# Side-chain swaps in a minibinder against Pseudomonas prophage PssSM-01

The target was a protein from the Pseudomonas prophage PssSM-01.

Target sequence: MEIDIAITAKLPREQAEALLQTLRADYSAQFNEHWYDDRFRMIPEGLRHGSLLAAFPVMAAQKRLIGALKHSLGEGK

Starting binder sequence: SAEELIKKIEALASILDKIVYALGDKRLQKELSDILIEFFDIADDIEAAGNSEKYYEKLVPIYEKLLNVAKQIAQ

All structures and outcomes here were computed, and none was measured in an experiment.

## Trial 1: Ala13Tyr and Tyr21Leu

Where Ala13Tyr and Tyr21Leu were made in helix 1, predicted affinity slipped below that of the starting design, which remained the incumbent. Leu21 kept the old packing against target Arg41 but lost the hydrogen bond to it and the packing against target Tyr36. Tyr13 formed new hydrogen bonds to target Trp35 and Tyr36, while binder Asp17 lost its bond to Trp35. Tyr13 may have competed with Asp17, though this trial did not separate the swaps.

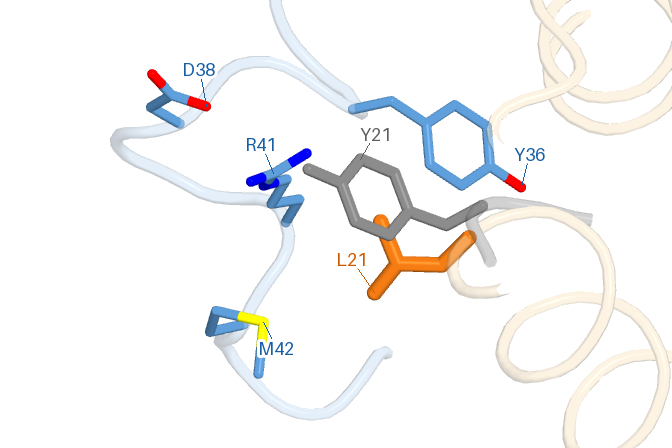
Tyr21Leu, with the old side chain in gray, the new one in orange, and target Tyr36, Asp38, Arg41 and Met42 in blue. These views use one predicted model apiece and draw its polar contacts as dashes; the description keeps to bonds found in a majority of the models.

## Trial 2: Leu32Phe and Phe40Tyr

The helix 2 variant with Leu32Phe and Phe40Tyr gave a predicted affinity gain and became the incumbent. Tyr40 still lay against target Phe31, Trp35 and His49, and its hydroxyl added a hydrogen bond to target Glu45, which binder Ser14 released. Phe32, like the leucine, only grazed the target. The hydroxyl was a plausible cause, but neither swap was tested alone.

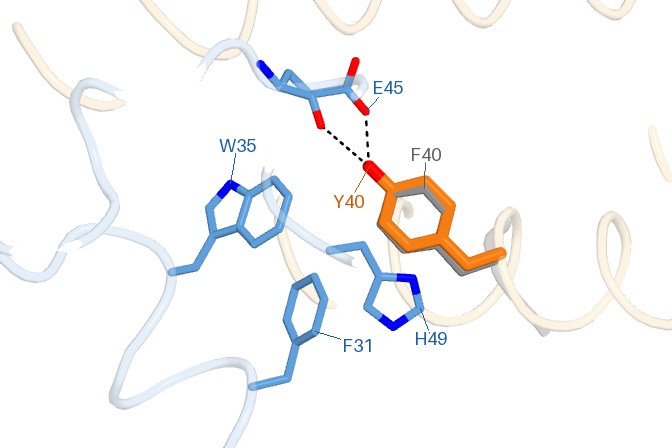
Phe40Tyr with target Phe31, Trp35, Glu45 and His49.

## Trial 3: Gln29Arg and Asp45Pro

In the prediction, Gln29Arg with Asp45Pro was a setback, and the incumbent stayed. Arg29 rested against target Tyr36 as the glutamine had. Pro45 removed a salt bridge to target Lys70, and binder Asp41 lost its bridge to target Arg24. Proline cannot donate a backbone hydrogen bond, so it may also have disturbed helix 2.

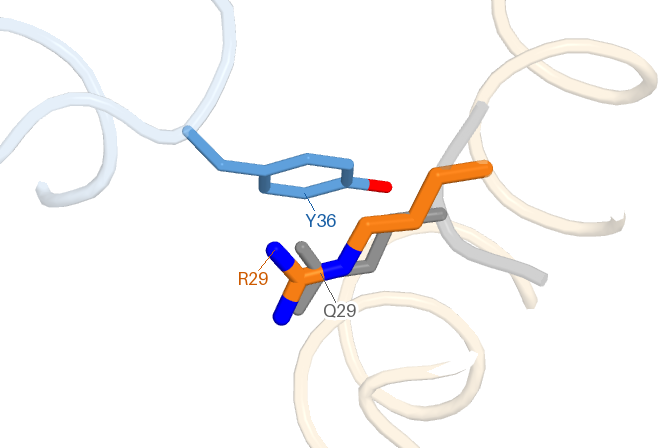
Gln29Arg beside target Tyr36.

## Trial 4: Gln29Met and Tyr55Phe

The variant with Gln29Met and Tyr55Phe was predicted to bind about as tightly as the incumbent and was not kept. Met29 preserved the packing against target Tyr36. In a binder loop, Phe55 gave up the tyrosine's hydrogen bond to the backbone of target Gly76. That bond apparently mattered little, unless the swaps offset each other.

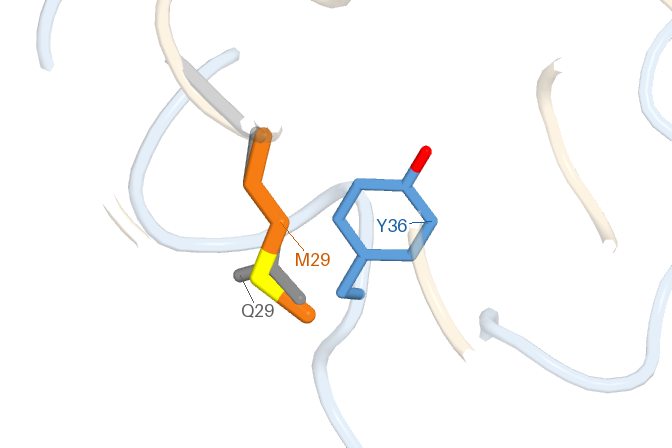
Gln29Met beside target Tyr36.

## Trial 5: Glu10Gln and Ser33Lys

With Glu10Gln and Ser33Lys, modelled affinity climbed, and both swaps were carried forward. In helix 2, Ser33 had touched target Phe31 and hydrogen-bonded to target Asn32. The longer lysine lay along target Phe31, Asn32, Trp35 and Tyr36 and bonded to the Asn32 backbone. Binder position 10 only brushed target Glu45 before and after, so wider coverage of the aromatic patch was the likelier, though unproven, explanation.

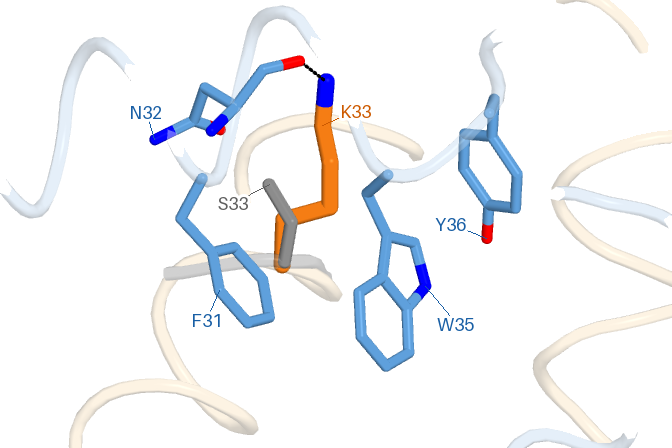
Ser33Lys with target Phe31, Asn32, Trp35 and Tyr36.

## Trial 6: Ala13His and Phe32Arg

The variant with Ala13His and Phe32Arg showed a large predicted affinity loss and was dropped. His13 stayed peripheral, but Arg32 turned a marginal contact into a hydrogen bond with target Tyr36 and a salt bridge with target Glu45. Meanwhile, binder Tyr40 lost its bond to Glu45 and its packing against target Trp35. The new polar contacts may have displaced more valuable ones.

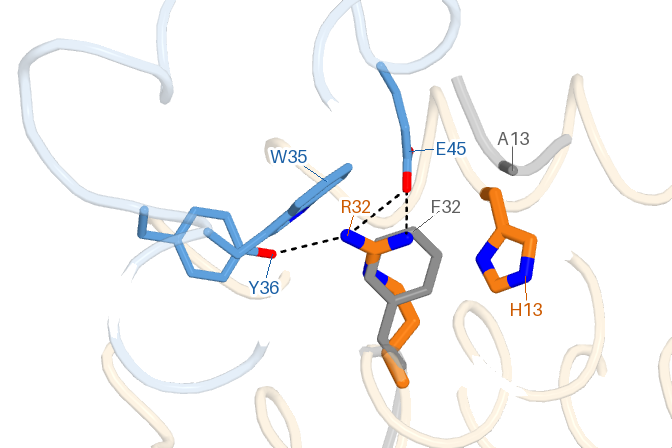
Phe32Arg and Ala13His with target Trp35, Tyr36 and Glu45.

## Trial 7: Asp17Phe

Asp17Phe amounted to a large computed setback, leaving the incumbent in place. From helix 1, Asp17 had hydrogen-bonded to target Trp35 and Tyr36 and formed a salt bridge with target Arg48. A phenyl ring cannot make those bonds, which probably contributed. The variant could not be placed reliably on the target, so its own contacts were unknown.

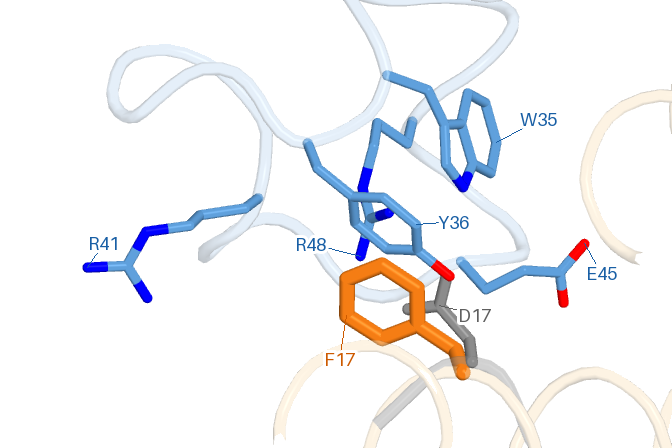
Asp17Phe, laid onto the earlier design's pose, with target Trp35, Tyr36, Arg41, Glu45 and Arg48.

## Trial 8: Lys58Asp

The Lys58Asp variant was predicted to bind more tightly than the incumbent and replaced it. Lys58, in helix 3, had made no lasting contact with the target. Aspartate formed a salt bridge with target Lys77, against which binder Tyr55 now also packed. Reversing the charge appeared to draw the target's C-terminal lysine further into the interface.

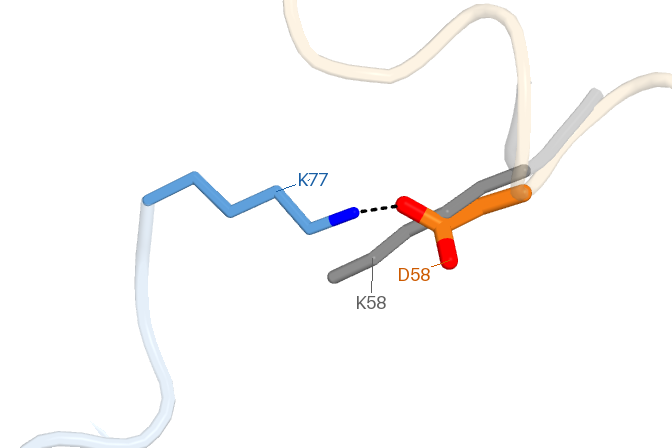
Lys58Asp beside target Lys77.

## Trial 9: Tyr21Met

Where Tyr21Met was made, predicted affinity was roughly preserved, and the incumbent stood. Methionine packed against target Tyr36 and Arg41 as tyrosine had, without the hydrogen bond to Arg41. This suggested that nonpolar contact was enough here.

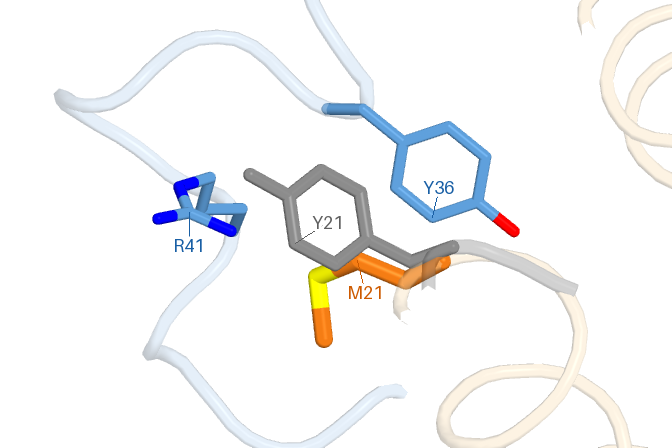
Tyr21Met with target Tyr36 and Arg41.

## Trial 10: Ile37Trp

The helix 2 variant Ile37Trp brought a predicted affinity loss and was set aside. Isoleucine had sat against target Ser28 and Phe31, and tryptophan also reached target Arg24 and Tyr27. However, binder Lys33 lost its packing against Phe31. The bulky ring may have broadened its own contact at the expense of its neighbor's fit.

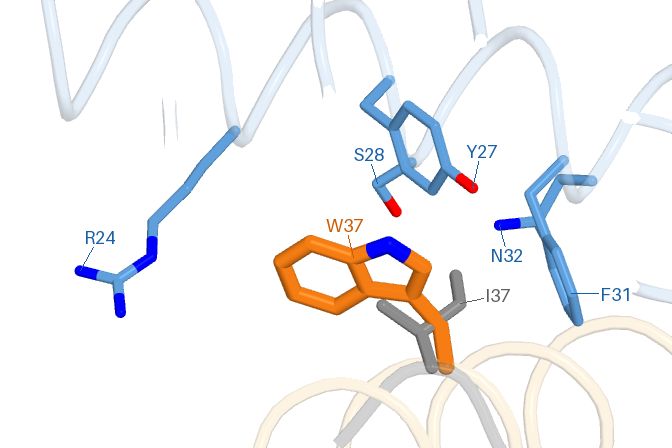
Ile37Trp with target Arg24, Tyr27, Ser28, Phe31 and Asn32.

## Trial 11: Tyr21Leu and Tyr40Met

The computed result for Tyr21Leu with Tyr40Met was a setback, so neither was kept. Both retained the old packing, Leu21 against target Tyr36 and Arg41, and Met40 against target Phe31, Trp35 and His49. The tyrosines' hydrogen bonds to target Arg41 and Glu45 disappeared. Since the Arg41 bond had seemed dispensable in trial 9, binder position 40 was the stronger suspect.

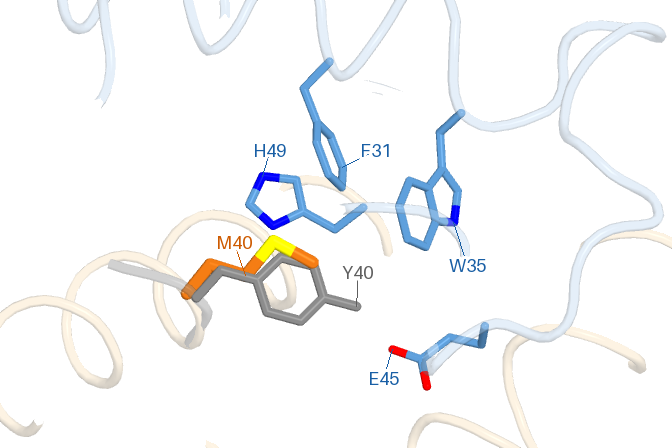
Tyr40Met with target Phe31, Trp35, Glu45 and His49.

## Trial 12: Lys33Phe

The Lys33Phe complex was modelled as about as tight as that of the incumbent, which was retained. Phenylalanine covered the same target residues, Phe31, Asn32, Trp35 and Tyr36, without bonding to the Asn32 backbone. Coverage of this patch therefore seemed to matter more than a positive charge.

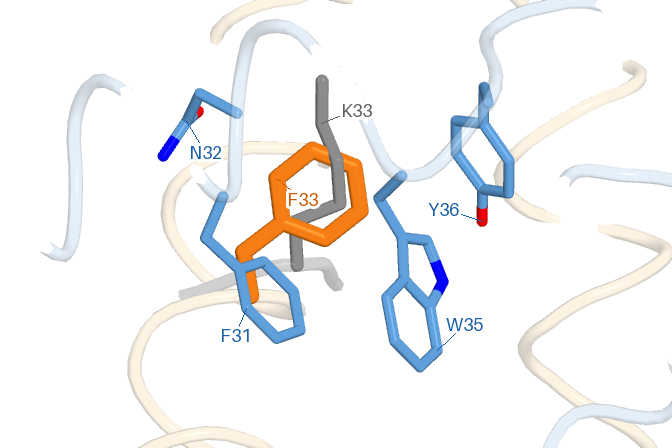
Lys33Phe with target Phe31, Asn32, Trp35 and Tyr36.

## Trial 13: Tyr21Leu

With Tyr21Leu alone, expected affinity held about level, and the incumbent was unchanged. Like methionine, leucine kept the packing against target Tyr36 and Arg41 and lost the hydrogen bond. This implicated Tyr40Met in the trial 11 loss and, less directly because the background differed, Ala13Tyr in trial 1.

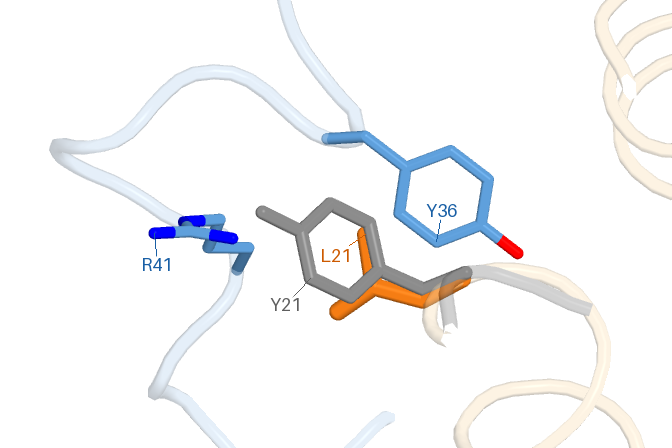
Tyr21Leu with target Tyr36 and Arg41.

## Trial 14: Tyr21Arg and Tyr40Gln

Combining Tyr21Arg and Tyr40Gln led to a large predicted affinity loss, and the pair was discarded. No dependable model of the complex emerged, so any explanation rested on the old contacts. Arg21 would have put a positive charge near target Arg41, while Gln40 removed the ring that had met target Phe31, Trp35 and His49. Either could have contributed.

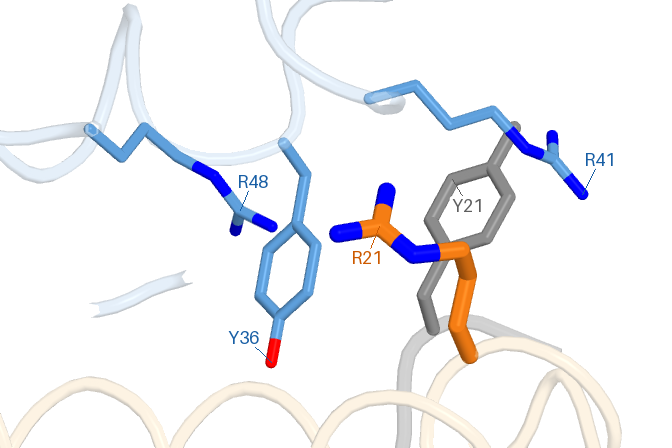
Tyr21Arg with target Tyr36, Arg41 and Arg48.

## Trial 15: Ser14His and Tyr21Ala

Ser14His with Tyr21Ala, both in helix 1, was a predicted setback and was not carried forward. His14, like the serine, only skimmed target Glu45. Ala21 still touched target Tyr36 but no longer reached target Arg41. Given the tolerance for leucine and methionine, alanine was probably too short, although a cost from His14 could not be excluded.

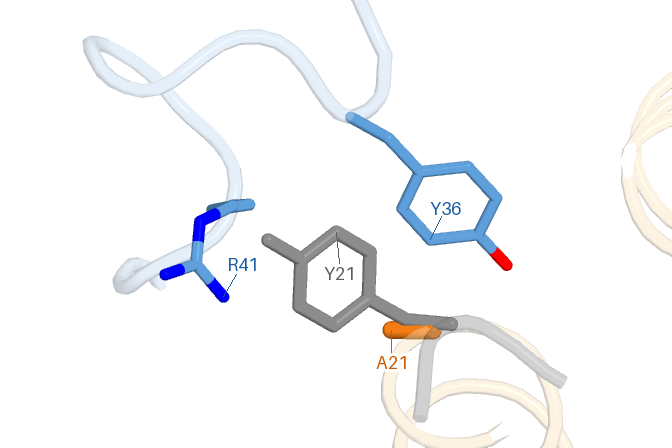
Tyr21Ala with target Tyr36 and Arg41.

## Trial 16: Asp17Asn and Lys33Met

The variant with Asp17Asn and Lys33Met was predicted to bind less tightly than the incumbent and was rejected. Asn17 kept the hydrogen bonds to target Trp35 and Tyr36 but lost the salt bridge to target Arg48. Met33 kept lysine's packing without its bond to the backbone of target Asn32. Because Phe33 had shed that bond at no evident cost, the missing charge at binder position 17 was the more probable cause.

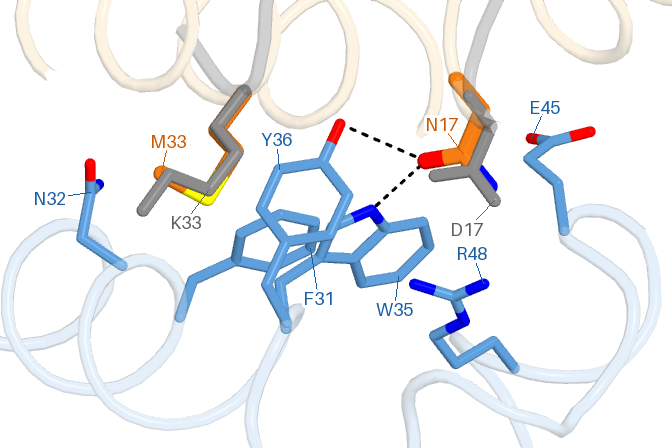
Asp17Asn and Lys33Met with target Phe31, Asn32, Trp35, Tyr36, Glu45 and Arg48.

## Trial 17: Asp44Arg

Where Asp44Arg was made in helix 2, computed affinity was about the same, and the incumbent remained. Arginine traded a salt bridge with target Lys63 for packing against target Lys63 and Gly67, close to the like charge of target Lys70. The added packing may have balanced the poorer electrostatics.

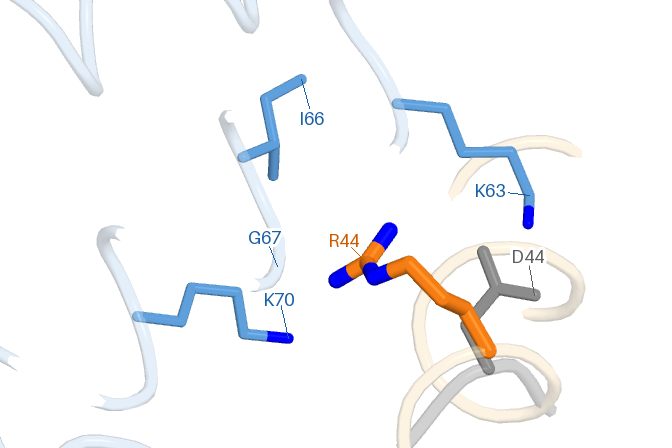
Asp44Arg with target Lys63, Ile66, Gly67 and Lys70.

## Leu32Phe, Phe40Tyr, Glu10Gln, Ser33Lys and Lys58Asp combined

The best design carried the swaps from trials 2, 5 and 8. It was predicted to bind far better than the starting design, and its interface was modelled with confidence.

Final binder sequence: SAEELIKKIQALASILDKIVYALGDKRLQKEFKDILIEFYDIADDIEAAGNSEKYYEDLVPIYEKLLNVAKQIAQ

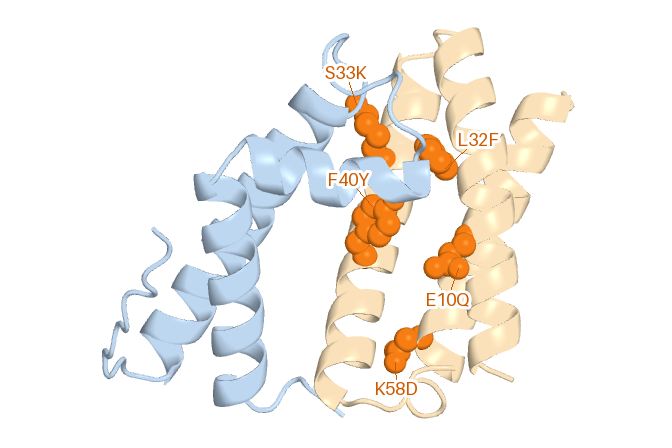
The whole final complex, with the target in pale blue, the binder in pale orange and the side chains that differ from the start as orange spheres.

The predictions favored a binder that covered the target's aromatic patch of Phe31, Trp35 and Tyr36 and paired with the charges around it. On the binder, this meant aspartate at 17 for hydrogen bonds and a bridge to target Arg48, and tyrosine at 40 for ring packing and a bond to target Glu45. Position 33 suited a large side chain such as lysine or phenylalanine, alongside the aliphatic Leu36 and Ile37. At 21, tyrosine, leucine and methionine all reached target Arg41 and scored alike. Toward the edge, aspartate at 58 was favored opposite target Lys77, and binder Asp41 and Asp45 paired with target Lys70, whereas the acid at 44 was replaceable.

The predictions disfavored phenylalanine at binder position 17 and tryptophan at 37. Evidence from paired swaps, which was less certain, also argued against neutralizing Asp17, replacing Tyr40 with methionine or glutamine, and placing bulky residues at 13, alanine or arginine at 21, arginine at 32 or proline at 45.